The target is an AraC family transcriptional regulator from Actinomycetes, possibly a single domain of it: MDFDLSPPIGVGPLRIGMTRQSANAALDSFRDLSAVSESDRPGQRIFRPSGLMISIHCMRDMLEAIELGRPSAQTDRVIFRGLDVFAIPARELVQRMGEYTSIEADPDDPASLVVSDLLLSFWRPFTADDEPEEEQGYYFSSVLLARPGYYDTPAQAAERLQQSS

The starting nanobody is: QVQLQESGGGLVQPGGSLRLSCAASGFNLSDAYNYWVRQAPEKGLEWVSTINNSDGRTYYKDSVKGRFTVSRDNAKNTLYLQMNSLKPEDAAQYYCATRIMGQPFKTYRGQGTQVTVSS

This is the structural model for those sequences.
Amino acid sequence: MDFDLSPPIGVGPLRIGMTRQSANAALDSFRDLSAVSESDRPGQRIFRPSGLMISIHCMRDMLEAIELGRPSAQTDRVIFRGLDVFAIPARELVQRMGEYTSIEADPDDPASLVVSDLLLSFWRPFTADDEPEEEQGYYFSSVLLARPGYYDTPAQAAERLQQSS
Amino acid sequence: QVQLQESGGGLVQPGGSLRLSCAASGFNLSDAYNYWVRQAPEKGLEWVSTINNSDGRTYYKDSVKGRFTVSRDNAKNTLYLQMNSLKPEDAAQYYCATRIMGQPFKTYRGQGTQVTVSS
């Protein structure tokens, strides 16, 4: 199954801005699932057999971000503009994102990538761009699709509020 | 306040075992990617092991695979690294680290615990 990242909108039935209840219902609509205990991991699903993870993140009962975790099998794919973001090497994904817009990296965490203009961020625990056998450092481990304004500084958020009044 | 506190390091002979602990506070480990890194003197940080999200899926650097086991106790909010068949090259300062899901660029690391392997 292909899970299309469509910022700022969402991923299939998961839509930025929906209630927590609606977002959980949308998580359950992708396919028949082996449920993870709701008490331990509310708003997270592991899709079998691939191991693809989807986690919802809500603020004030509104879905503000969707995080997807890299599967162990390629039977489920996470697609952004035709690219399988977990099957393409992280270095190549960085290059391809840089063709669209500015790229942001934390100088203290060069393994992470934020593409704030696209409302996407990518994470891995370490960088191993020349070692394809070290998959946890050769590929990204997660991608987060966020709502508009998610990456605003406090000053940018204050400016946004003034302009909308 | 997010805090990570490692313990359980020490001196061990080659072939010996140690169990490292990392107590977390200010967040739930089940809401995060949790991993171990290590640093030998005058070397960079080296990734050792990851336990992904709340499903408990685990990953290991090839040089420790089959010897080290990462685990998590969500009730105690504690991450563990069981290290067996220790070798001199495993001697390092060991740090637990975490990336809380939904928070890009928010990687946290403890102060570390020293592992020394000598005959």

All structures and binding changes described here are computational predictions, not experimental observations.

The first design carries Asn52Tyr (numbered sequentially along the chain), replacing a CDR2 asparagine that has no stable contact with the target. What this mutation does to predicted binding is improve it greatly, and the design becomes the current lead. Tyr52 hydrogen-bonds to target Gln136 and Ser141, and binder Thr50 also gains a hydrogen bond to Gln136. The longer side chain probably spans a gap that asparagine cannot.

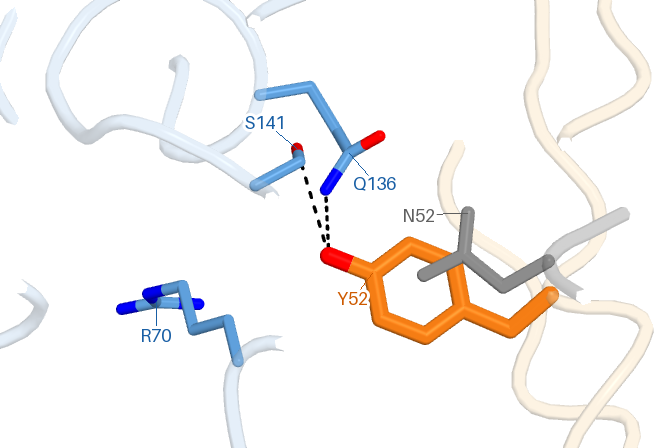
Asn52Tyr, with the old side chain in gray, the new one in orange, and target Arg70, Gln136 and Ser141 in blue. Throughout, dashed lines are the polar contacts of just the one model drawn; the text follows the consensus of the predictions, so the two can differ.

Tyr59Thr replaces a CDR2 ring that rests against target Gln136. In predicted binding, this variant is severely impaired relative to the current lead. Thr59 hardly reaches Gln136, and binder Arg57 loses its hydrogen bond to the backbone of target Gly51. Threonine appears too short to stand in for the ring.

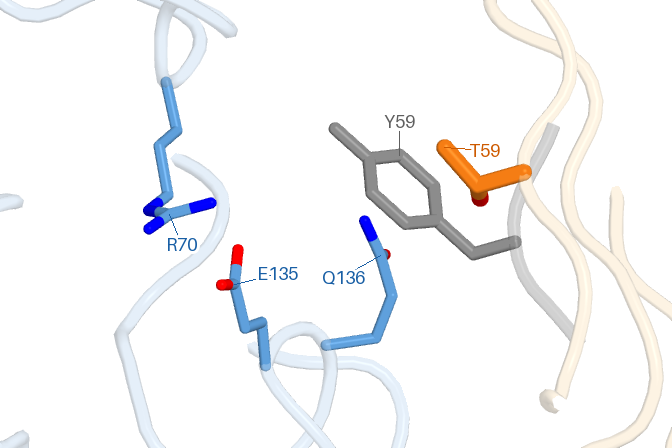
Tyr59Thr beside target Arg70, Glu135 and Gln136.

Arg99Ser/Met101Thr alters CDR3, where Arg99 forms a salt bridge with target Glu67 and lies against Trp123, while Met101 contacts target Met53 and Glu67. Under these mutations, the computed affinity moves sharply downward. Ser99 contacts and hydrogen-bonds to Trp123 but cannot form the salt bridge, and Thr101 touches only Glu67. Loss of the charge pair, of the nonpolar contact with Met53, or of both may be responsible.

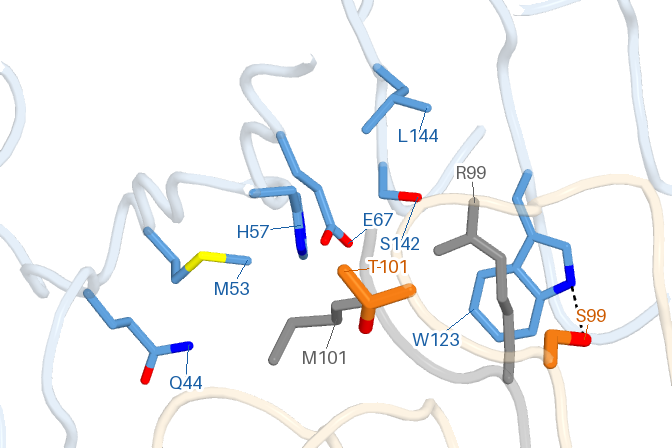
Arg99Ser/Met101Thr near target Met53, Glu67 and Trp123.

Tyr59Ile/Gln103Leu replaces the ring on target Gln136 and a CDR3 glutamine that grazes target Leu144 and Tyr150. The effect on modelled binding is a large reduction. Leu103 settles against Tyr150, but Ile59 has little contact with Gln136, and binder Arg57 loses its hydrogen bonds to the target backbone at Gly51 and Arg70. The CDR2 losses seem to outweigh the gains, which include new salt bridges elsewhere.

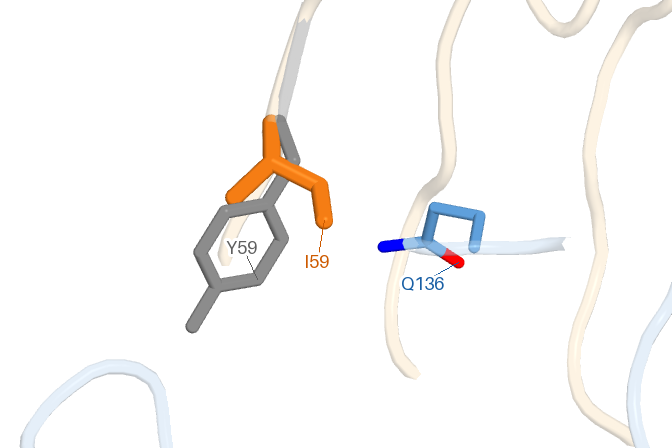
Tyr59Ile beside target Gln136, with the old binder superimposed on the new pose.

Tyr35Phe/Tyr59Asn changes a CDR1 tyrosine lying on target Trp123 and Pro125, along with the tyrosine on target Gln136. Binding is predicted to be strongly impaired. Phe35 keeps both contacts, whereas Asn59 only brushes Gln136 and binder Arg57 again loses its bonds to target Gly51 and Arg70. Position 59 is the likelier cause, although Tyr35Phe is not tested alone.

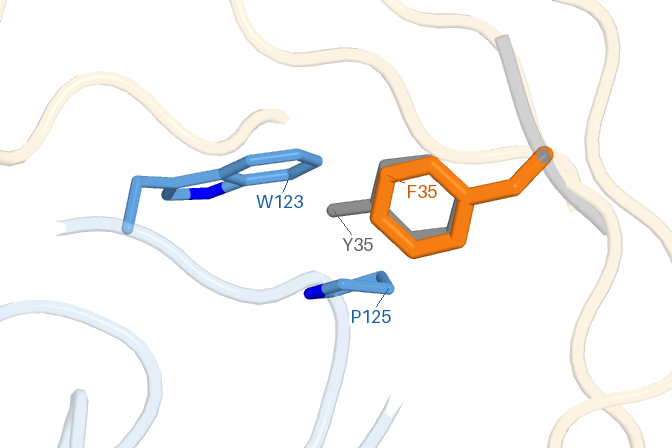
Tyr35Phe beside target Trp123 and Pro125.

Asp31Glu/Met101Leu changes a CDR1 aspartate with no persistent target contact and the methionine that touches target Met53 and Glu67. The expected affinity moves upward, and both mutations are carried into the current lead. Glu31 forms a salt bridge with target Arg41, Leu101 preserves the methionine's contacts, and binder Tyr33 gains a hydrogen bond to the backbone of target Ser141. Glutamate's extra methylene plausibly brings the charge within reach, but neither mutation can be credited separately.

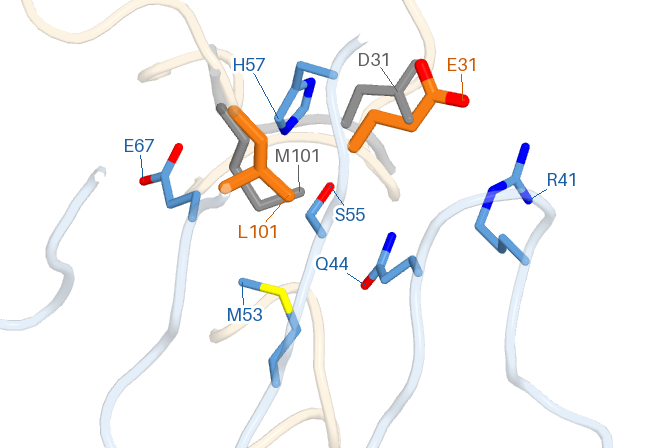
Asp31Glu/Met101Leu near target Arg41, Met53 and Glu67.

Arg57Trp replaces a CDR2 arginine that hydrogen-bonds to the target backbone at Arg70 and Pro71 and lies along Pro71 and Ser72. What this does to predicted binding, relative to the current lead, is reduce it greatly. Trp57 instead contacts target Ile46 and Gly51, the pose shifts, and binder Tyr33 and Thr50 lose hydrogen bonds. A rigid indole probably cannot reproduce arginine's polar hold on this target loop.

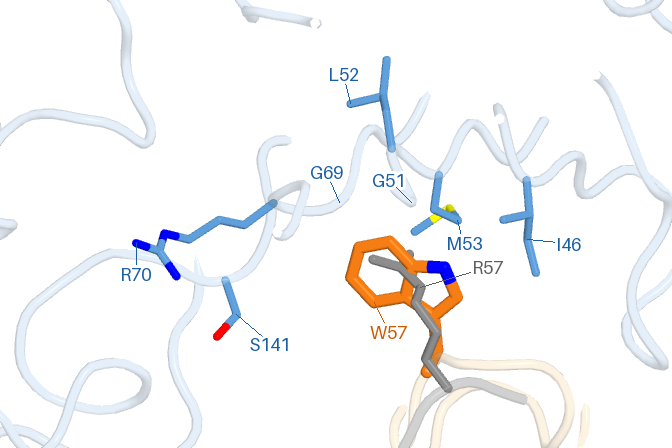
Arg57Trp near target Ile46, Gly51 and Arg70, with the old binder superimposed on the new pose.

In Ser54Met/Thr107Leu, the original CDR2 serine sits against target Ile46 and Met53, and the CDR3 threonine skims target Asp109 and Trp123. In modelled binding, the variant is impaired. Met54 keeps the serine's partners and Leu107 meets Asp109, but binder Tyr33 and Tyr52 lose their hydrogen bonds to target Ser141. Crowding at position 54 or a nonpolar group against a carboxylate could account for the decline.

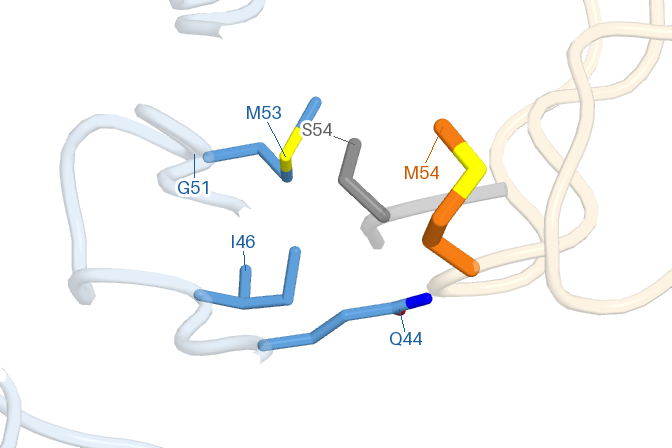
Ser54Met near target Gln44, Ile46 and Met53.

Arg99Lys/Gly102Leu changes the arginine paired with target Glu67 and a CDR3 glycine whose backbone hydrogen-bonds to target Glu67 and Tyr150. The computed affinity scarcely moves, and the current lead is retained. Lys99 keeps the salt bridge and the contact with target Trp123. Leu102 keeps the backbone bonds and adds packing across target Ser55 to His57 and Ala65 to Glu67, while binder Leu101 loses touch with Glu67. The preserved polar interactions may explain the tolerance, but the contacts do not show why the added packing brings no net gain.

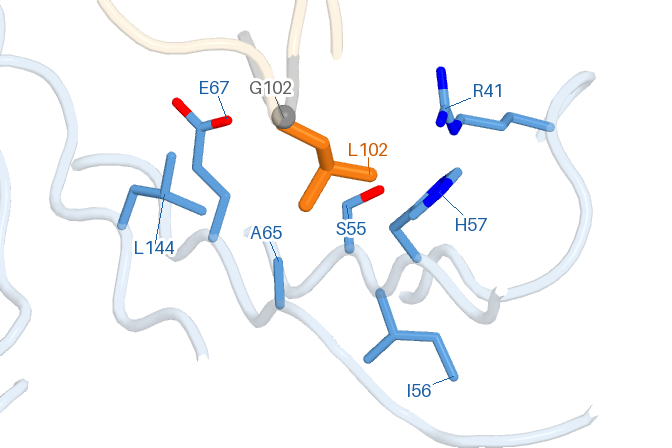
Gly102Leu near target Ser55, His57, Ala65 and Glu67.

Arg57Trp/Tyr59Asn removes both the arginine on the target's Arg70 to Ser72 loop and the tyrosine on target Glu135 and Gln136. The predicted effect is a large loss of binding. The pose shifts, with Trp57 against target Ile46 and Gly51 and Asn59 lacking a stable partner. New framework contacts with target Phe126 apparently cannot compensate.

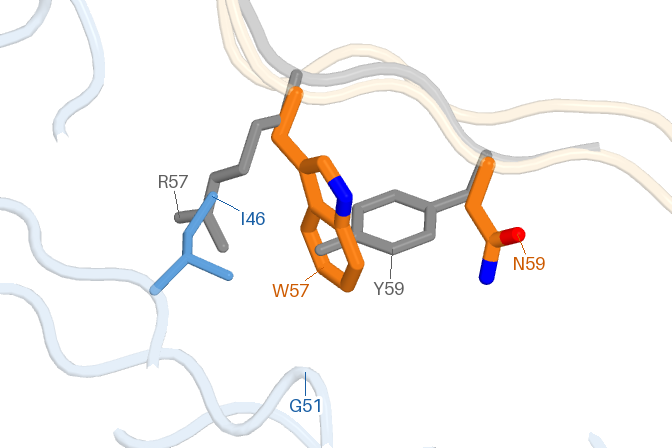
Arg57Trp/Tyr59Asn with target Ile46 and Gly51, the old binder superimposed on the new pose.

Ser54Thr/Phe105Pro changes the serine on target Ile46 and Met53 and a CDR3 phenylalanine that contacts target Asp106, Val114 and Tyr151. Binding is expected to be impaired. Thr54 keeps the same partners, while Pro105 touches target Ser112, Val114 and Ser121, and binder Tyr33 and Thr50 lose hydrogen bonds. The cost may come from losing the aromatic contact with Tyr151 or from branching at position 54.

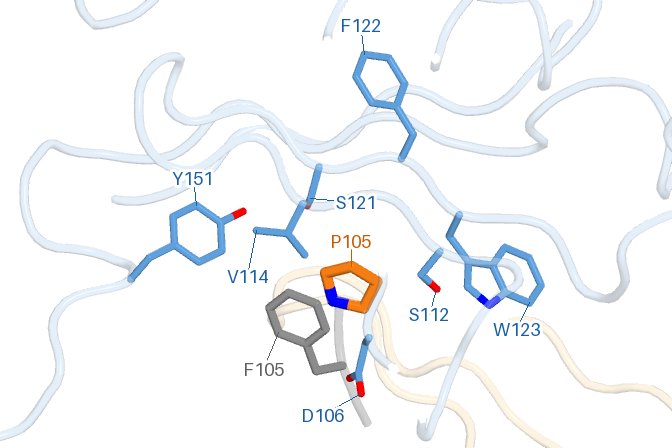
Phe105Pro near target Asp106, Val114, Ser121 and Tyr151.

Asn28Gln/Tyr59Ser replaces a CDR1 asparagine in marginal contact with target Arg41 and the tyrosine on target Glu135 and Gln136. Under this pair, the modelled affinity falls steeply. Gln28 finds no lasting contact, Ser59 scarcely reaches Gln136, and binder Tyr52 loses its hydrogen bond to target Ser141. As with the other replacements at position 59, the missing ring is the probable cause.

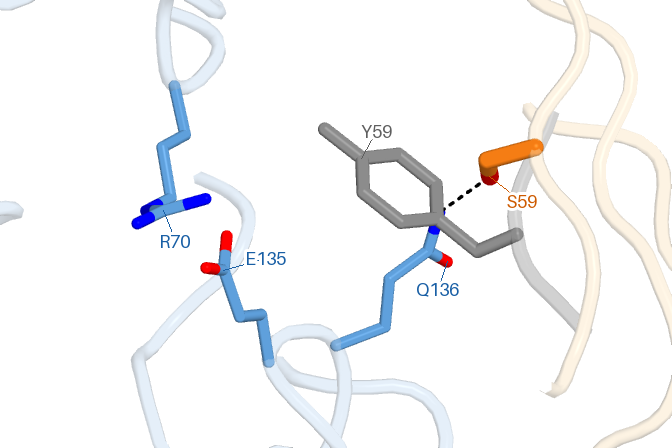
Tyr59Ser beside target Arg70, Glu135 and Gln136.

Asn53Pro/Ser54Gly alters adjacent CDR2 residues, an asparagine hydrogen-bonded to target Gln44 and the serine on target Ile46 and Met53. What the pair does to predicted binding is improve it, and both mutations join the current lead. Binder Pro53 rests on target Met53, and the Gly54 backbone takes over the bond to Gln44, although binder Thr50 loses contact with target Gln136. Proline's rigidity and glycine's conformational freedom may together fit the turn to this surface.

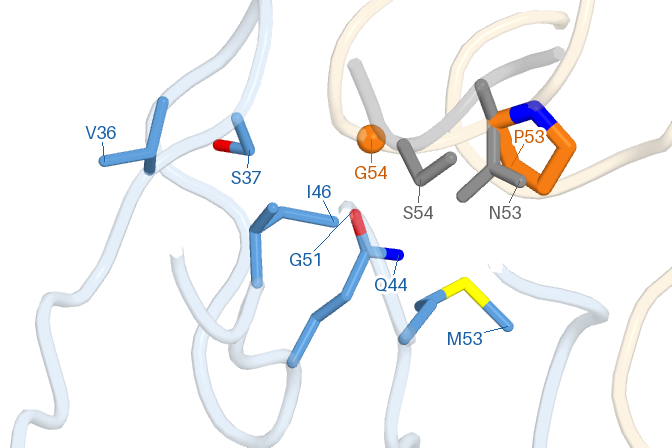
Asn53Pro/Ser54Gly near target Gln44, Ile46 and Met53.

Tyr33Leu replaces a CDR1 tyrosine that lies against target Trp123 and Ser142 and hydrogen-bonds to the Ser141 backbone. In computed binding, this variant is severely impaired. Leu33 retains only the Trp123 contact, and binder Gly54 and Arg99 lose hydrogen bonds to target Gln44 and Ser142, respectively. The site seems to need tyrosine's reach and hydroxyl as well as its nonpolar surface.

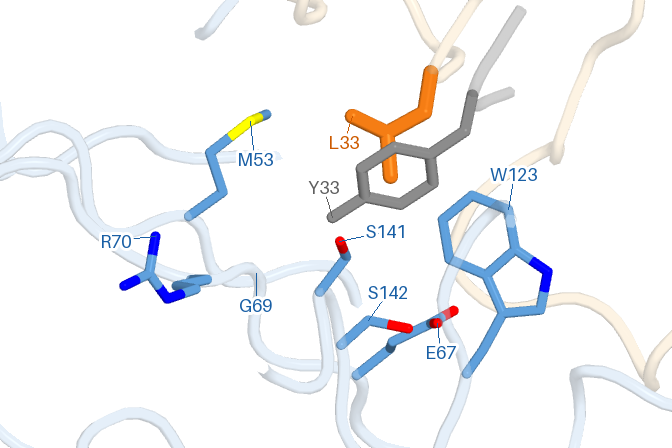
Tyr33Leu near target Trp123, Ser141 and Ser142.

Pro104Gln changes a CDR3 proline in contact with target Ser121, Tyr150 and Tyr151. The predicted affinity stays about level, and the mutation is not carried forward. Gln104 touches only Tyr151, while binder Phe105 exchanges that residue for target Ser112. This part of the loop appears able to rearrange at little cost.

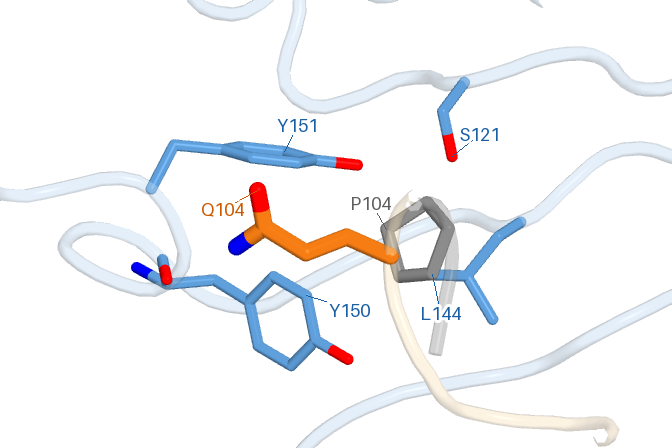
Pro104Gln near target Ser121, Tyr150 and Tyr151.

The best design overall is Asp31Glu/Asn52Tyr/Asn53Pro/Ser54Gly/Met101Leu, which has a confidently modelled interface and is predicted to bind far better than the starting nanobody: QVQLQESGGGLVQPGGSLRLSCAASGFNLSEAYNYWVRQAPEKGLEWVSTIYPGDGRTYYKDSVKGRFTVSRDNAKNTLYLQMNSLKPEDAAQYYCATRILGQPFKTYRGQGTQVTVSS

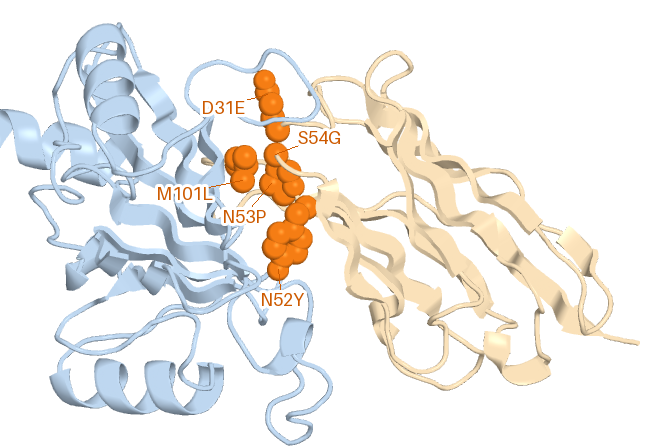
The final complex, with the target in pale blue, the binder in pale orange and the side chains that differ from the start as orange spheres.

Against this target, the predictions favor tyrosines at binder positions 33, 52 and 59: the first against target Trp123, Ser141 and Ser142, and the other two on target Gln136. They also favor arginine at 57, bonded to the target backbone around Arg70. Each of these preferences is supported by a single mutation. Paired mutations suggest, less directly, a positive charge at 99 facing target Glu67, glutamate at 31 facing target Arg41, a compact Pro53 and Gly54 turn by target Gln44, and a nonpolar side chain such as leucine at 101 on target Met53. Binder Tyr35, Trp47 and Phe105 supply further aromatic packing, while positions 102 and 104 appear to tolerate change. The predictions disfavor smaller, nonaromatic residues at 33 and 59 and tryptophan at 57, and, more tentatively, loss of the charge at 99, larger side chains at 54 and proline at 105.